The target is a glutaredoxin domain-containing protein from an Elusimicrobiota bacterium. Its binding site includes the stretch from Leu10 to Arg17, with Thr35, Asp36, Lys44, Glu45, Ser48, Leu58 and Phe60 alongside.

Target sequence: MVKKVKVYALSTCGWCRKTTEWLKKNNIRAEVIYTDRIEDPAEKEKLSAEARAKAGRLTFPTVVICDASDECVITGYDPAEMERKLLK

The starting binder is a 71-residue minibinder: SYSINEIIEIIFKNVKQEEYDYASVYVLELLKRGRENSSFKKEVKEVRDRLKKLGLEQIFDFELFDEAINQ

Predicted structure:
């Protein structure tokens, strides 16, 4: 099954940058959502609420990995957990 | 447009409410002003130091602040 990867991020966030760089280095396509760059207030609040619902609090980065039957949420820069979920 | 002091106020109002994406909008503006005008680099440093004291290094990359101060 193809896994979908979504990253909720901030442009000011160093751990977000490390996370997206790790994904790119490992050739993992991800939808990266920079909630601080969203101009439309309703869309910004919708996506921030999604990130908050996934992680239990608003925190960055929040990495959501989905396949057909499972969803995994990784908060913070955690290359060991990303490796376990995405490379094995 | 907001003054530098109003920007700082908005940043920390949003940080207190844990609305980091809104705070980040104004952090980006603060850093831009620090890069463009050396007279604002003091304020960039002060905000960096306050965010450090709050333990927010995982959310706000202080390297960006240091770059704006030194650019």

Every structure and binding outcome here comes from computation, not experiment. All edits are to the binder, and each design is built on and compared with the current lead, the best design so far.

## Design 1: positions 19 and 60

We begin with arginine in place of Glu19 and tyrosine in place of Phe60, loop residues that graze the target's Leu58 and Thr12, respectively. Predicted binding is stronger, and both edits carry forward. Arg19 remains peripheral, while Tyr60 settles against the target's Thr12. That closer fit may help, but the two edits cannot be separated.

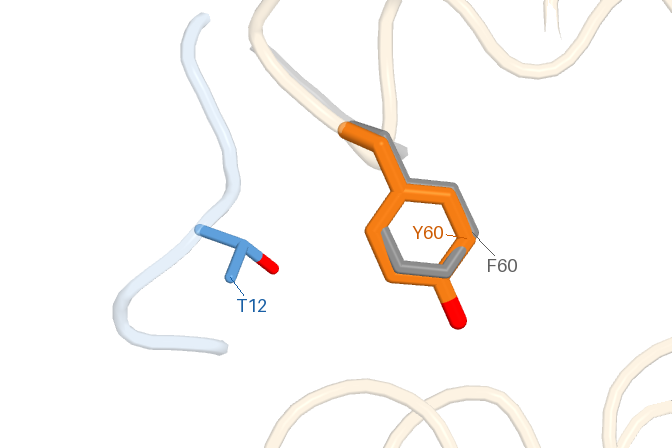
Tyrosine (orange) in place of Phe60 (gray), with the target's Thr12 (blue). Here and below, any dashes link polar atoms that lie close in one sampled model; the text goes by what most predictions agree on, which may be fewer bonds.

## Design 2: position 64

Threonine goes in place of Leu64, which rests on the target's Thr12 from helix 4. Predicted affinity decreases sharply. Thr64 only brushes the target's Arg17, and the binder's Tyr60 also loses its packing. A short, polar side chain probably cannot cover Thr12 as leucine does.

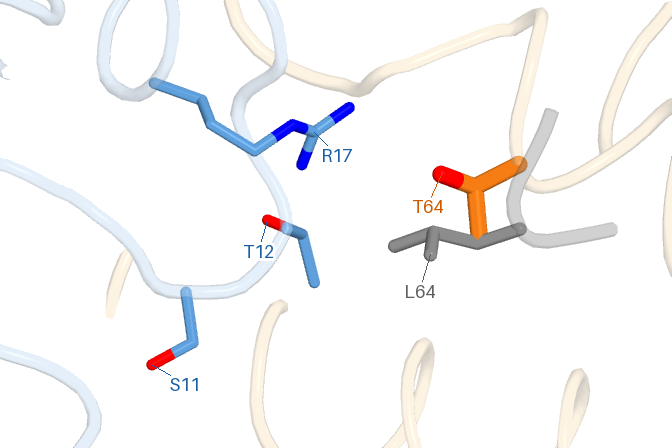
Threonine in place of Leu64, with the target's Ser11, Thr12 and Arg17.

## Design 3: position 27

This design has alanine in place of Val27, a helix 2 residue that also leans on the target's Thr12. The edit is expected to reduce affinity. Ala27 makes no steady contact, suggesting that a lone methyl group is too short here.

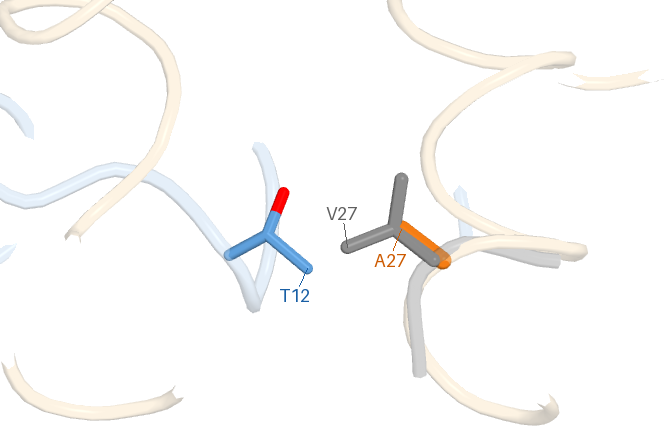
Alanine in place of Val27, with the target's Thr12.

## Design 4: position 64

Next comes phenylalanine in place of Leu64, again over the target's Thr12. Predicted binding is weaker. The ring retains that contact, so shape may matter as well as hydrophobicity, with branched leucine fitting better than a flat aromatic.

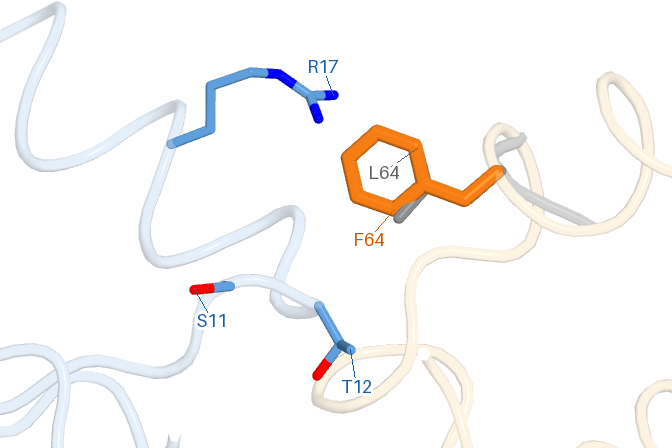
Phenylalanine in place of Leu64, with the target's Ser11, Thr12 and Arg17.

## Design 5: position 62

Valine goes in place of Phe62, a helix 4 residue with no steady target contact. The edit is predicted to be beneficial and joins the current lead. Val62 makes no steady contact either. The binder's Glu63 forms a salt bridge with the target's Arg17, but its Asp21 and Tyr60 lose contacts, so any benefit is probably indirect.

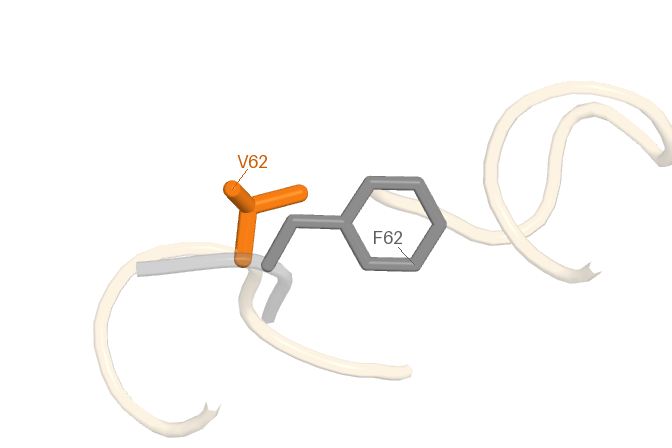
Valine in place of Phe62, with no target residue close enough to draw.

## Design 6: positions 58 and 64

Here we have tryptophan in place of Gln58 and serine in place of Leu64. The loop glutamine lies against the target's Trp15 and shares a backbone hydrogen bond with it, while the leucine covers the target's Thr12. Predicted affinity decreases greatly. Trp58 reaches the target's Trp15, Thr59 and Phe60 but loses the hydrogen bond, and Ser64 loses steady contact. Either edit could be responsible.

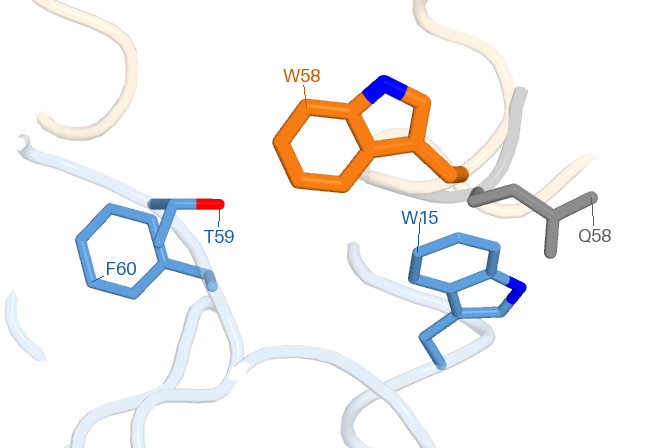
Tryptophan in place of Gln58, with the target's Trp15, Thr59 and Phe60.

## Design 7: positions 27 and 61

Histidine in place of Val27, which touches the target's Thr12, is paired with tryptophan in place of Asp61. This loop aspartate meets three target residues: Thr12 through a backbone hydrogen bond, Gly14 through packing and Arg17 through a salt bridge. Predicted binding is far weaker. No reliable bound arrangement emerges, so crowding and lost charge pairing are only possible explanations.

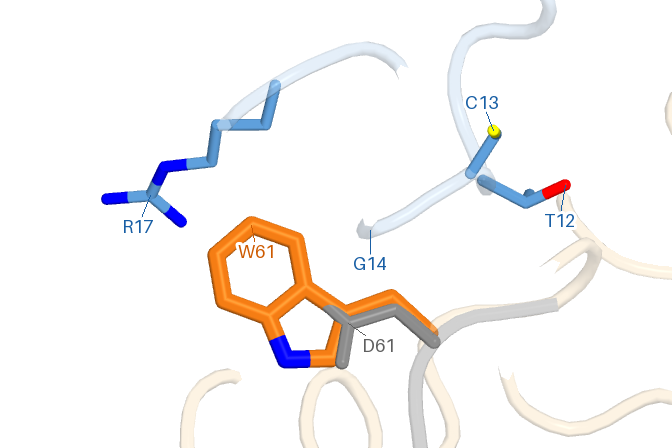
Tryptophan in place of Asp61, with the target's Thr12, Cys13, Gly14 and Arg17.

## Design 8: position 24

The edit is alanine in place of Ser24, which hydrogen-bonds from helix 2 to the target's Thr12 and Asp36 and packs against its Leu10 and Asp36. This is predicted to be strongly deleterious. Ala24 keeps only the packing on Asp36. The hydroxyl's bonds may matter in this particular lead, though the contacts alone cannot establish that.

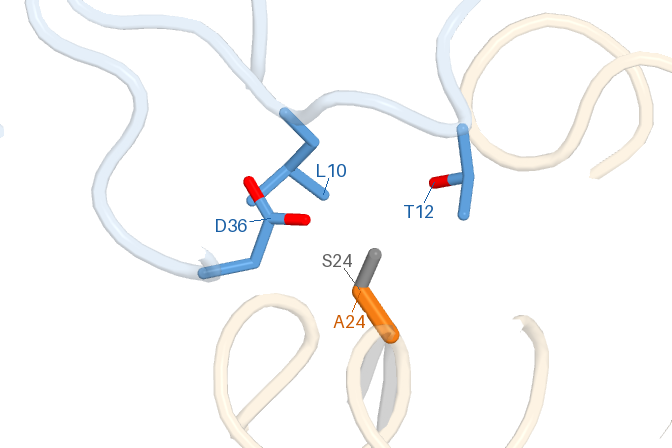
Alanine in place of Ser24, with the target's Leu10, Thr12 and Asp36.

## Design 9: positions 21 and 22

Helix 2 receives tryptophan in place of Asp21 and glutamate in place of Tyr22. Both original residues touch the target's Lys44. The aspartate also meets the target's Phe60 and hydrogen-bonds to its Ser48, while the tyrosine bonds to its Glu45.

Together the edits are expected to reduce affinity. Trp21 spreads from the target's Thr35 to its Leu58 and bonds to its Glu45, while Glu22 forms a salt bridge with its Lys44. These gains apparently fail to make up for the original contacts, including the Ser48 bond.

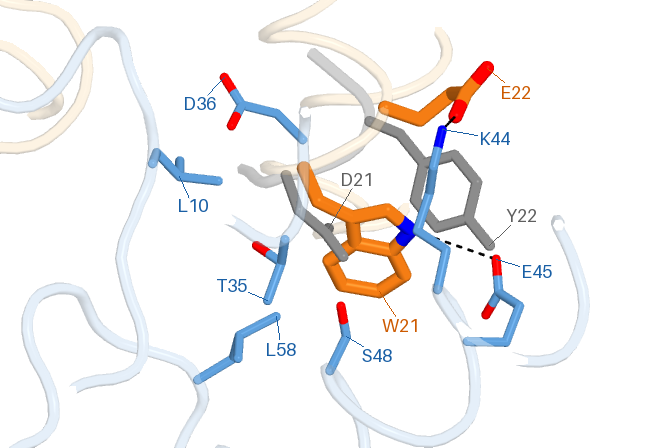
Tryptophan in place of Asp21 and glutamate in place of Tyr22, with target residues including Lys44, Glu45 and Ser48.

## Design 10: position 24

Now proline goes in place of Ser24, the hydrogen-bond partner of the target's Thr12 and Asp36. Predicted affinity decreases steeply. Pro24 touches both but bonds to neither, and the binder's Asp21 comes close to the target's like-charged Glu45. Proline lacks a backbone NH and may distort helix 2.

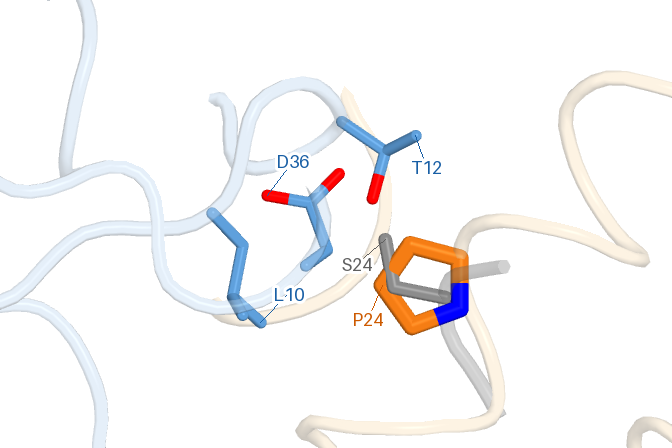
Proline in place of Ser24, with the target's Leu10, Thr12 and Asp36.

## Design 11: positions 20 and 61

This design combines tryptophan in place of Tyr20, which rests on the target's Phe60 from helix 2, with tyrosine in place of Asp61, the salt-bridge partner of the target's Arg17. Predicted binding is much weaker. Trp20 adds packing and a hydrogen bond at the target's Leu58. Tyr61 keeps its backbone bond but loses the salt bridge. A need for negative charge at 61 would fit design 7 too, although neither design isolates it.

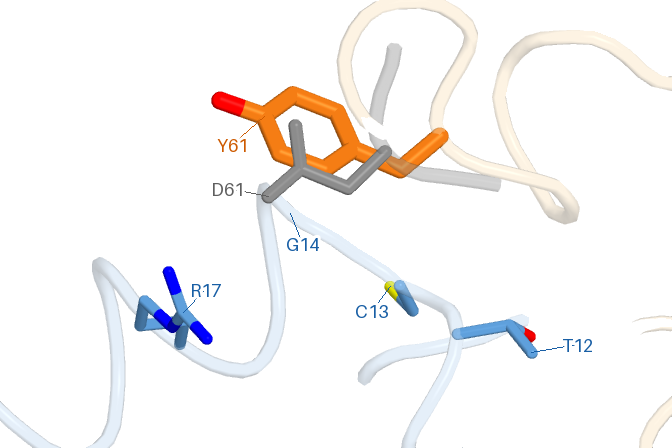
Tyrosine in place of Asp61, with the target's Thr12, Cys13, Gly14 and Arg17.

## Design 12: position 21

Phenylalanine goes in place of Asp21, which bonds to the target's Ser48 and touches its Lys44 and Phe60. The edit is expected to reduce affinity severely, and the binder finds no dependable placement. Together with design 9, this suggests that the largely polar patch suits a small hydrogen-bond acceptor better than a ring.

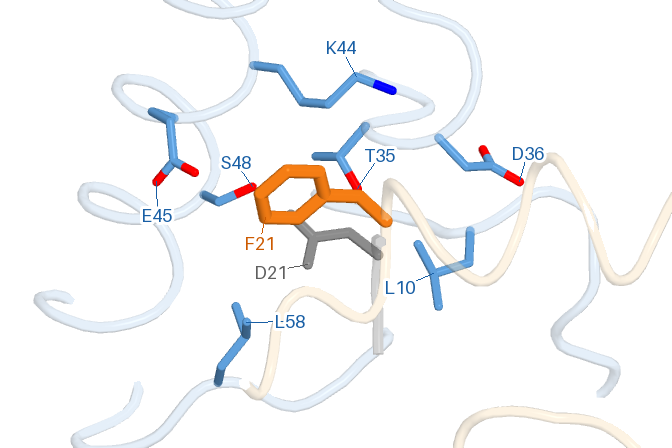
Phenylalanine in place of Asp21, with target residues including Thr35, Lys44 and Ser48.

## Design 13: position 59

We put threonine in place of Ile59, a loop residue whose backbone bonds to that of the target's Cys13. Predicted affinity increases, and the edit is kept. Thr59 retains that bond and adds one involving backbone with the target's Thr12. The binder's Gln58 gains a bond to the target's Gly14, and its Asp21 one to the target's Thr35. The smaller, polar residue may let the loop seat better.

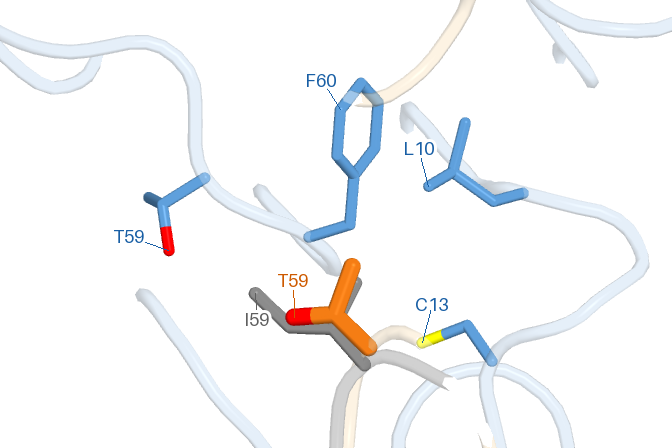
Threonine in place of Ile59, with the target's Leu10, Cys13, Thr59 and Phe60.

## Design 14: positions 18 and 28

Tyrosine in place of Glu18, a loop residue skimming the target's Leu58, accompanies serine in place of Leu28, which sits on the target's Thr12 from helix 2. The pair is predicted to be deleterious. Tyr18 stays marginal, and Ser28 only grazes the target's Ser11 and Thr12. Lost nonpolar cover is a plausible cause, though it is not tested alone.

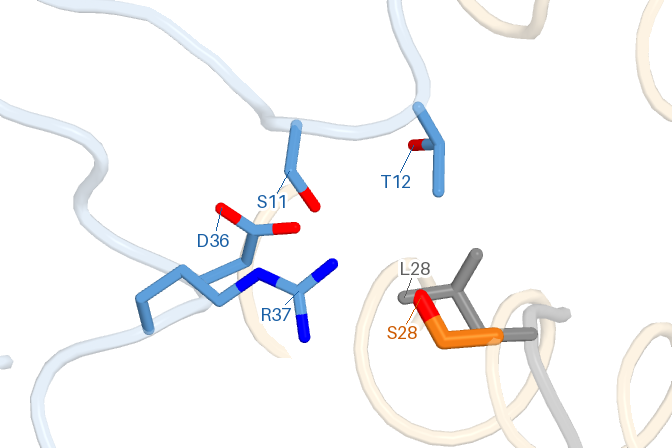
Serine in place of Leu28, with the target's Ser11, Thr12, Asp36 and Arg37.

## Design 15: position 58

Phenylalanine goes in place of Gln58, which now hydrogen-bonds to the target's Gly14 and Trp15 and packs against the latter. Predicted binding is far weaker. The ring lies instead against the target's Leu10, Thr59 and Phe60, and both bonds disappear. As with tryptophan here, aromatic packing seems a poor exchange for hydrogen bonding.

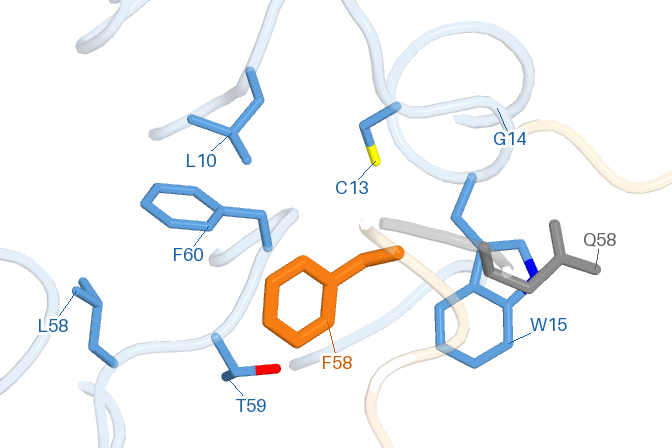
Phenylalanine in place of Gln58, with target residues including Leu10, Gly14, Trp15 and Phe60.

## Design 16: positions 24 and 40

This design has alanine in place of Ser24, which bonds to the target's Thr12 and Asp36, and histidine in place of Phe40, a helix 3 residue without steady target contact. The combination is expected to enhance affinity and becomes the current lead. Ala24 merely packs on the target's Asp36, and His40 makes no steady contact.

The contacts do not explain the contrast with design 8. Either His40 or the Thr59 introduced since then may alter what position 24 needs.

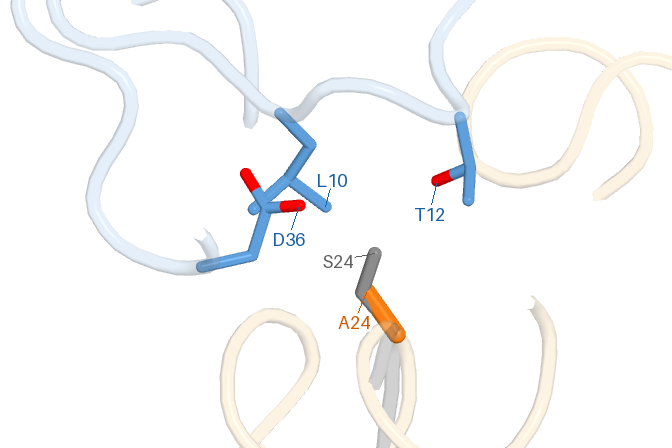
Alanine in place of Ser24, with the target's Leu10, Thr12 and Asp36.

## Design 17: position 59

Isoleucine goes in place of Thr59, which makes backbone hydrogen bonds with the target's Thr12 and Cys13. Predicted affinity decreases sharply. Ile59 keeps both bonds, but the binder's Asp21 loses contact with the target's Thr35 and Asp36. Threonine's advantage may therefore lie in how it positions the rest of the binder.

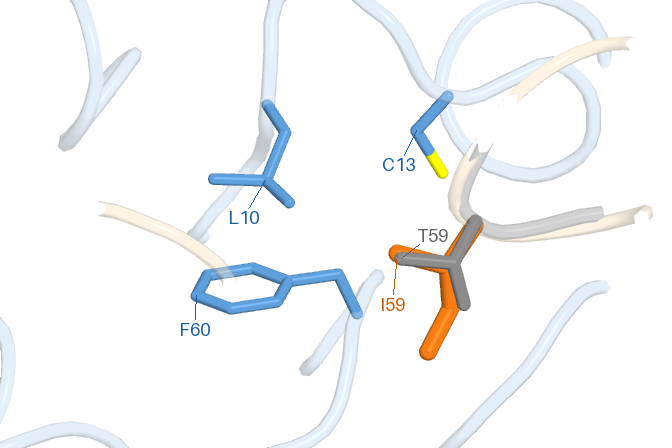
Isoleucine in place of Thr59, with the target's Leu10, Cys13 and Phe60.

## What the predictions favor

Design 16 is the best overall, with a confidently modelled interface and much stronger predicted binding than the start. It carries Arg19, Ala24, His40, Thr59, Tyr60 and Val62.

Final sequence: SYSINEIIEIIFKNVKQERYDYAAVYVLELLKRGRENSSHKKEVKEVRDRLKKLGLEQTYDVELFDEAINQ

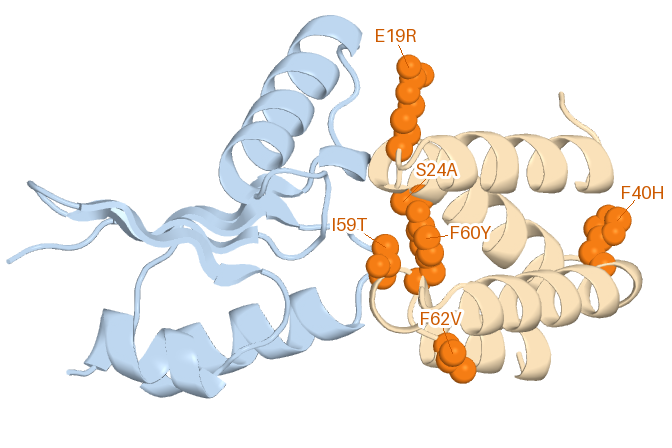
The final complex, with the target pale blue, the binder pale orange and side chains that differ from the start as orange spheres.

The predictions favor nonpolar cover around the target's Thr12, supplied by the binder's Leu28, Tyr60 and Leu64. Valine is also preferred to alanine at 27, although it is not among the final contacts. Along the target's Thr12 to Trp15, they favor a hydrogen-bonding binder loop with glutamine at 58, threonine at 59 and aspartate at 61. The binder's Asp61 and Glu63 offer negative charge to the target's Arg17.

On helix 2, the favored arrangement has Asp21 bonding to the target's Thr35 and Ser48, Tyr20 against its Phe60, and Tyr22 against its Lys44 and Glu45. Position 24 suits a small residue, with serine or alanine depending on the rest of the binder.

The edits to avoid are aromatic rings at binder positions 21, 58 and probably 61, proline at 24, and short polar residues at 64 and perhaps 28. Added bulk and new contacts alone do not ensure stronger predicted binding.